# Tuning a nanobody against a phage protein

The target is a bacteriophage protein, and the binder is a nanobody, a single antibody domain.

Target sequence: MEFNEFKDRAYFFQYINKGPYPDEEEKMKLYSCFCKIYNPSMKDREILKATESKSGLTIIVRSSKTEYLPQTNHLVKIDRGSYSDKLFNIEEIRIDTPDIGYNTVVLSEK

Starting nanobody: EVKLVESGGGLVQPGGSLRLSCAASGRLSINALMGWYRQTPGKQRDLVAGISGYGFTNYGDSVKGRFTISRDNTKNTVYLQMNSLKPEDTAVYYCAAHQANSNINSLPTYWGQGTQVTVSS

In silico complex, binder last:
Amino acid sequence: MEFNEFKDRAYFFQYINKGPYPDEEEKMKLYSCFCKIYNPSMKDREILKATESKSGLTIIVRSSKTEYLPQTNHLVKIDRGSYSDKLFNIEEIRIDTPDIGYNTVVLSEK
Amino acid sequence: EVKLVESGGGLVQPGGSLRLSCAASGRLSINALMGWYRQTPGKQRDLVAGISGYGFTNYGDSVKGRFTISRDNTKNTVYLQMNSLKPEDTAVYYCAAHQANSNINSLPTYWGQGTQVTVSS
């Protein structure tokens, strides 16, 4: 049963300091790829409870060992209309999960 | 440990061009952001240009359209092509790298020693 396809694009960012003051941070794009979007699993919802975020989301992306590895200090935007104005924190990354060559990324809305 | 070595600085007339190079030695993660910051006397370092391992770029507003950052991952080297140079571009230019870790801030982890660029009529 397939409810999701790799149709949506995720963009990964990291803050960088742009100016002379500590609070002049800007998001720099690190990577982009297609993703599958899911509602958080029961396990994922337990992780998300500690964040008290507006909402949570789980995505699956293909692994890219040579170009990018997700990290919990990275930020995500998803290029789908319902999410296009939202910025997500990465709460957990599961390598080669659900399958080898695919990573699961648990997101919380900032 | 990662070491960054800049080259290509110097004196140039307004409207001229320079190309800076920065060679990195040691192990950089594939997530490492590399780039250039500059500092004028009495001021803090400002971002000039950054580039991700994948190739996304970012530029400071005052250099956008005039400077181009590029990266050669096989040589672990970044370049800054500076065109249409102005006296306001006079500064010490620092190569920098941001090595990913679990609690990193927005500041680079590694810095070069800097190379002077002087634009003078």
């Amino acid at each position: 049963m397939e409810f999701n396809e790799f149709k949506d694009r995720a963009y990964f960012f990291q803050y960088i300091n742009k100016g002379p003051y500590p609070d002049e941070e800007e998001k720099m794009k690190l990577y982009s790829c297609f993703c599958k979007i899911y509602n958080p699993s029961m396990k994922d919802r337990e992780i998300l409870k500690a964040t008290e975020s507006k909402s949570g989301l789980t995505i699956i992306v293909r692994s890219s060992k040579t170009e990018y590895l997700p990290q919990t200090n990275h930020l995500v935007k998803i290029d789908r209309g319902s999410y296009s104005d939202k910025l997500f924190n990465i709460e957990e990354i599961r390598i080669d999960t659900p399958d080898i060559g695919y990573n699961t990324v648990v997101l919380s809305e900032k | 440990e990662v070491k960054l070595v800049e080259s290509g600085g110097g004196l140039v007339q307004p409207g001229g061009s320079l190309r800076l190079s920065c060679a990195a030695s040691g192990r950089l993660s594939i997530n490492a952001l590399m780039g250039w910051y500059r500092q004028t006397p009495g001021k803090q370092r400002d971002l000039v240009a950054g580039i991700s391992g994948y190739g996304f770029t970012n530029y400071g507003d005052s250099v956008k359209g005039r400077f181009t950052i590029s990266r050669d991952n096989t040589k672990n080297t970044v370049y800054l092509q500076m065109n249409s140079l102005k006296p306001e571009d006079t500064a010490v230019y620092y190569c920098a790298a941001h090595q990913a870790n679990s609690n990193i801030n927005s500041l680079p982890t590694y810095w070069g020693q800097g190379t002077q660029v002087t634009v003078s009529s």

The site spans the target's strands around Q14–N17 and E25–S32, the loop between them, and a mostly loop stretch from S64 to H74. Numbering is sequential along each chain and follows no antibody scheme. All structures and effects here are computed predictions, and real binding may differ.

Each variant is built on the current lead, the best design so far, and compared with it.

## N105F

What does an aromatic ring do in place of CDR3's N105, which only grazes target Y15? The mutation is expected to reduce affinity sharply. No reliable complex is predicted, and the original contact is too light to explain the loss.

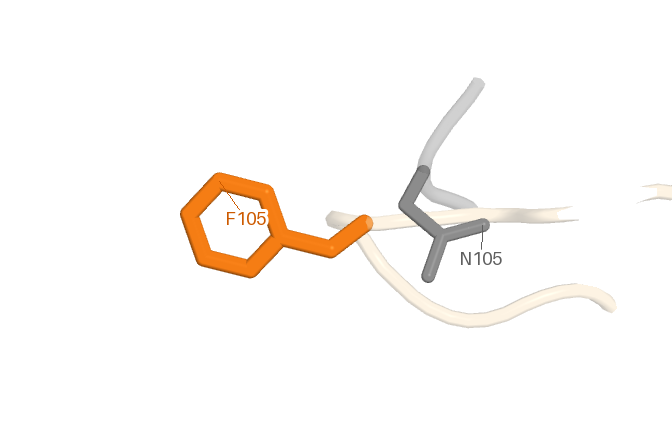
N105F is laid onto the earlier design's pose, old side chain gray and new orange, with no target residues (blue elsewhere) close enough to draw. Here and below, any dashes link polar atoms that lie close in one sampled model; the text counts only contacts that most of the models share.

## N58Y

Binder N58, in CDR2, hydrogen-bonds to target E26 and rests against M28. Can tyrosine take over? A large drop in affinity is predicted. The binding mode becomes uncertain, perhaps because the ring is too bulky to reproduce asparagine's short polar contact.

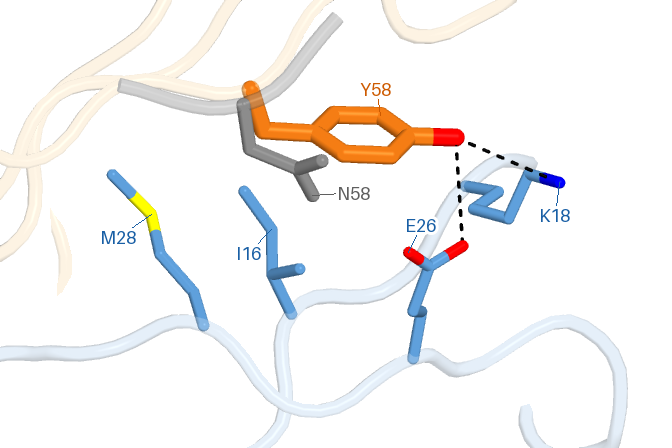
N58Y is shown with target I16, K18, E26 and M28.

## A100S/I104M

In CDR3, A100 brushes target Q71 and I104 leans on Q14. What happens with serine and methionine there? The pair is expected to enhance affinity and becomes the current lead. S100 lightly touches target Q14, Q71, N73 and H74, while M104 has no lasting contact. A hydroxyl may suit that polar patch, but either mutation could be responsible.

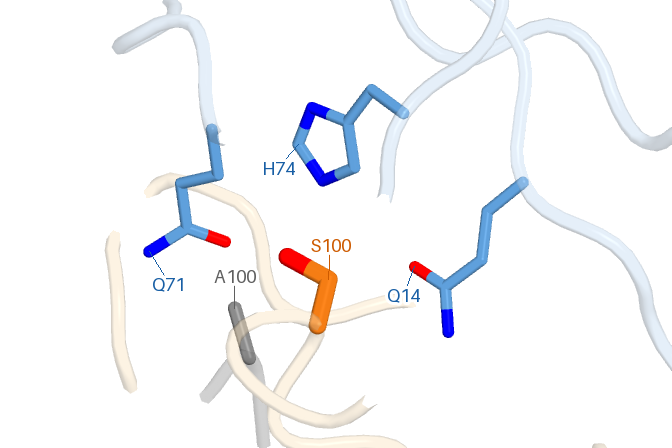
A100S is shown with target Q14, Q71 and H74.

## I30R/N101S

CDR1's I30 lies along target T66–L69, and CDR3's N101 skims Q71 and N73. How do arginine and serine fare? Predicted affinity falls steeply. There is no dependable pose; disturbed packing against the target loop is plausible, though this pair cannot separate the two effects.

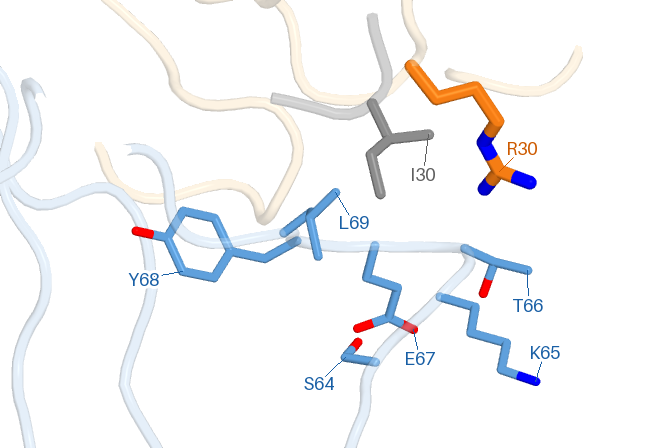
I30R is shown beside target residues S64 through L69.

## L107N

Does asparagine suit CDR3's position 107, where leucine hardly reaches target N17? This variant is expected to enhance affinity, and it takes over as the current lead. N107 hydrogen-bonds to target N17, and binder N101 gains a hydrogen bond to target Q71. An amide probably offers N17 the polar partner that leucine cannot.

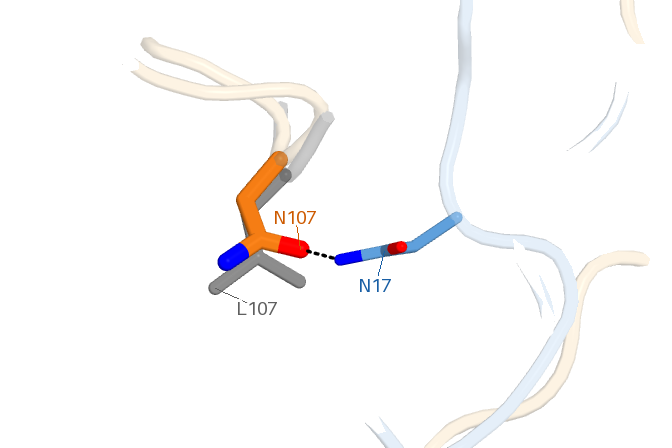
L107N is shown with target N17.

## S52K/N103L

CDR2's S52 sits against target L30 and CDR3's N103 against N73, each hydrogen-bonding to its partner's backbone. Can lysine and leucine stand in? Together they are expected to reduce affinity greatly. The nanobody has no clear placement. Leucine's side chain cannot hydrogen-bond and lysine may be too long, so either could be the cause.

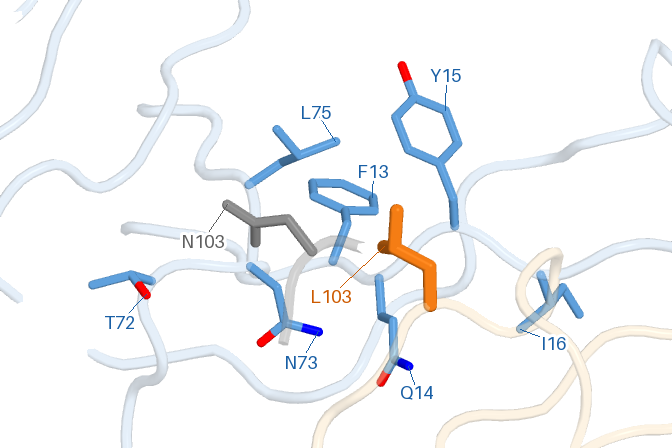
N103L is laid onto the earlier pose near target F13–I16, T72, N73 and L75.

## S52I/N107H

What if isoleucine replaces binder S52, bonded to the target's L30 backbone, while histidine replaces N107, bonded to target N17? Much weaker binding is predicted. No convincing complex emerges. Losing the serine hydroxyl may matter, but so may disturbing the bond to N17.

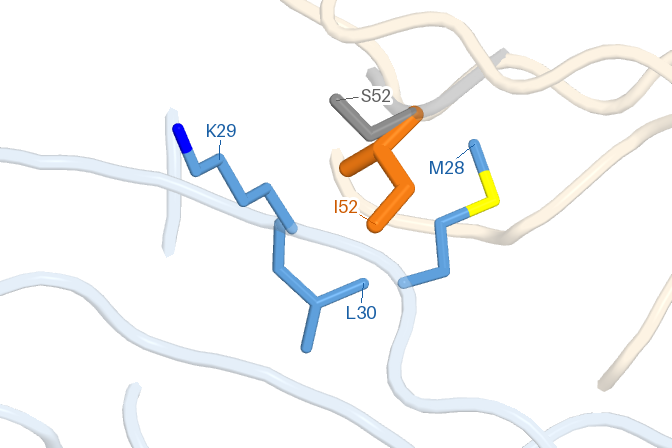
S52I is laid onto the earlier pose beside target M28, K29 and L30.

## N58F/N101D

Binder N58 hydrogen-bonds to target E26 and touches M28, while binder N101 bonds to Q71. How do phenylalanine and aspartate compare? Expected affinity is far lower. The pose is unresolved. Phenylalanine cannot donate a hydrogen bond to E26 and aspartate adds a charge, but their shares of the loss are unknown.

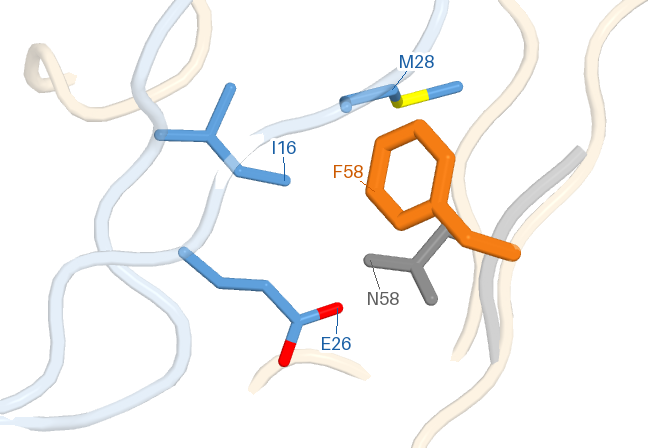
N58F is laid onto the earlier pose with target I16, E26 and M28.

## N58W

Can tryptophan, which has a hydrogen-bond donor, fill binder N58's place against target E26 and M28? It is expected to reduce affinity substantially. As with tyrosine, no trustworthy pose results, suggesting that a donor is of little use on so large a side chain.

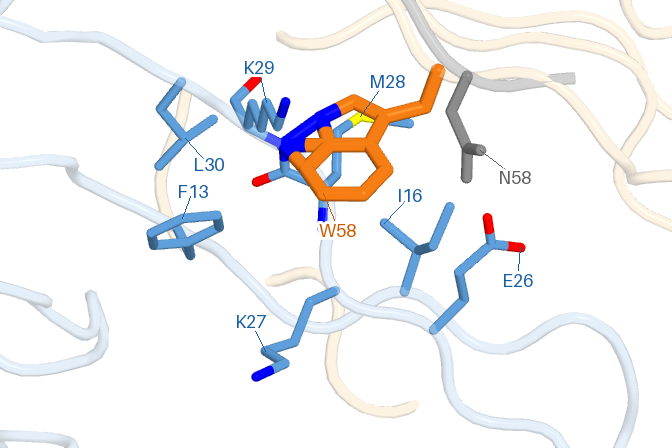
N58W is shown with target F13, I16 and E26–L30.

## I30R

In the current lead, I30 nestles against target K65–L69. What does arginine do on its own? Modelled affinity drops heavily, so this mutation is damaging even without N101S. With no settled complex to inspect, the likely reading is that the loop prefers compact hydrophobic packing to a long, charged side chain.

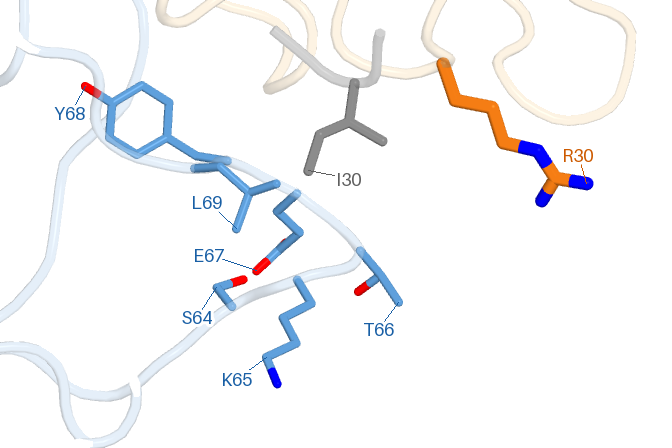
I30R is laid onto the earlier pose along target S64–L69.

## N58F

And phenylalanine alone at binder N58, the partner of target E26 and M28? A severe loss of affinity is expected. The binding geometry is again uncertain. Tyrosine, tryptophan and phenylalanine all fare poorly here, which points to excess bulk, loss of the E26 bond, or both.

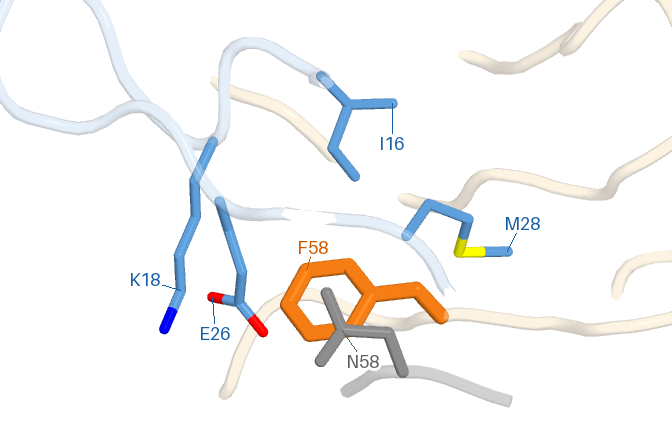
N58F is shown with target I16, K18, E26 and M28.

## F56S

CDR2's F56 covers the target strand from K29 to S32. Is serine enough there? The swap is expected to reduce affinity markedly. The prediction offers no firm pose, probably because a small polar group cannot replace the ring's broad packing surface.

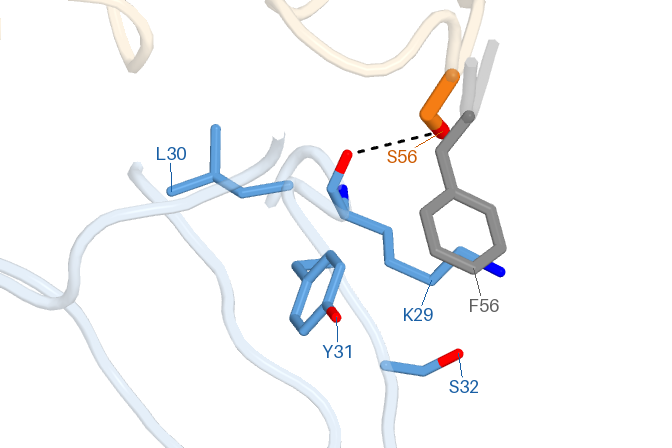
F56S is shown with target K29, L30, Y31 and S32.

## L33V

CDR1's L33 contacts target Q14, M28 and L30. What comes of shortening it to valine? The mutation is expected to enhance affinity and joins the current lead. V33 keeps only the M28 contact, and binder D46 now sits near the similarly charged target E24. These contacts do not explain the gain.

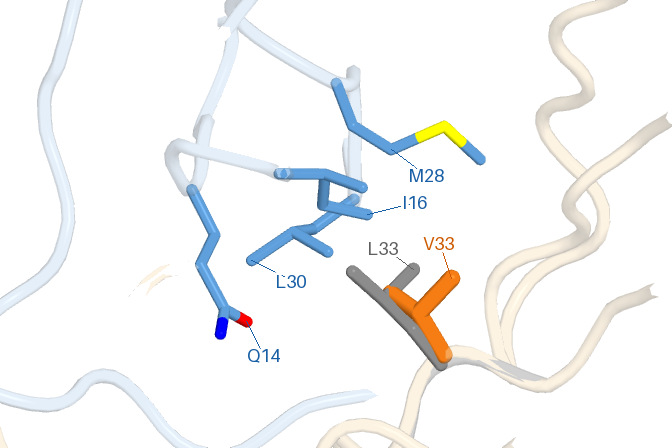
L33V is shown with target Q14, I16, M28 and L30.

## G50L

How does leucine sit at CDR2's G50, which scarcely meets target M28? Predicted affinity is about the same, so the current lead keeps glycine. L50 packs against target I16 and M28. There seems to be room for it, though the added contact brings no clear benefit.

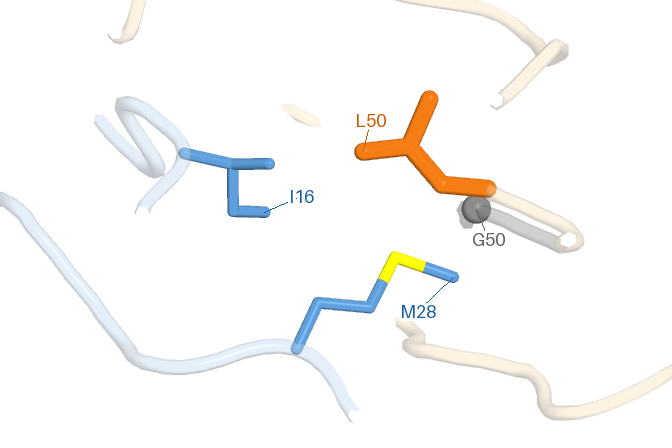
G50L is shown with target I16 and M28.

## V33I/Y54A

Binder V33 touches target M28, and CDR2's Y54 lies against Y31 and E67. What if the first grows while the second shrinks? Affinity is expected to hold steady, and neither mutation is kept. I33 reaches target L30 as well as M28, while A54 retains only Y31. Elsewhere, binder N103 gains a hydrogen bond to the target's N73 backbone, but binder I30 and F56 lose contact with T66 and S32, respectively. Gains and losses may cancel.

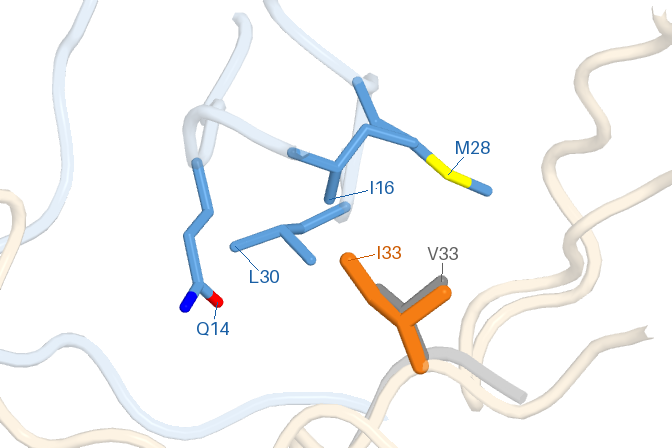
V33I is shown with target Q14, I16, M28 and L30.

## H98I

CDR3's H98 rests on target I16. Does a purely hydrophobic side chain change things? Little difference in affinity is predicted, and the current lead stands. I98 also packs against I16, suggesting that this contact does not need histidine's polarity.

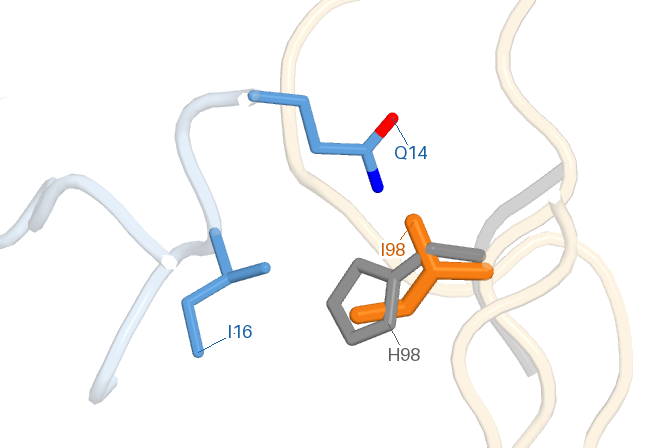
H98I is shown with target Q14 and I16.

## What this target wants

The best design carries L33V/A100S/I104M/L107N. It is expected to bind far more strongly than the start, and its interface is predicted with confidence.

Final nanobody: EVKLVESGGGLVQPGGSLRLSCAASGRLSINAVMGWYRQTPGKQRDLVAGISGYGFTNYGDSVKGRFTISRDNTKNTVYLQMNSLKPEDTAVYYCAAHQSNSNMNSNPTYWGQGTQVTVSS

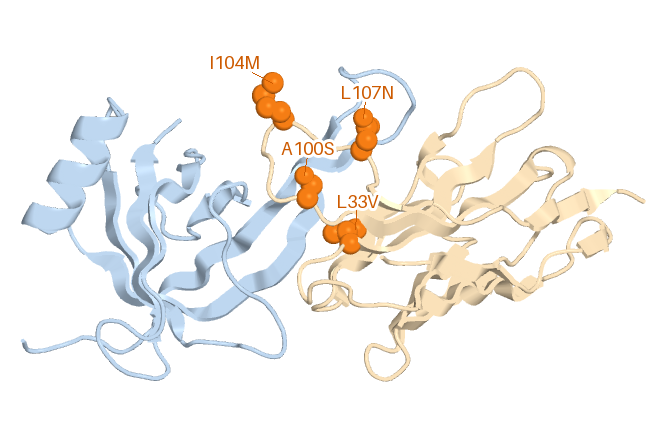
The final complex shows the target in pale blue and the binder in pale orange, with side chains that differ from the start as orange spheres.

The predictions favor hydrophobic packing from binder I30 on the target's T66–L69 loop, and an aromatic F56 across its K29–S32 strand. They also favor short hydrogen-bonding side chains: binder N58 for target E26, N107 for N17 and probably S52 for the L30 backbone, although S52 changes only in pairs. Binder N31, Y37, L47, N101 and S106 supply further modelled hydrogen bonds whose individual value is untested.

On the binder, valine is preferred to leucine at 33, and S100 and M104 are favored together. Positions 50 and 98 accept the hydrophobic residues tried without a predicted gain, so more contact is not automatically better. The predictions argue against aromatics at 58 or phenylalanine at 105, arginine at 30, and trading the ring at 56 for serine.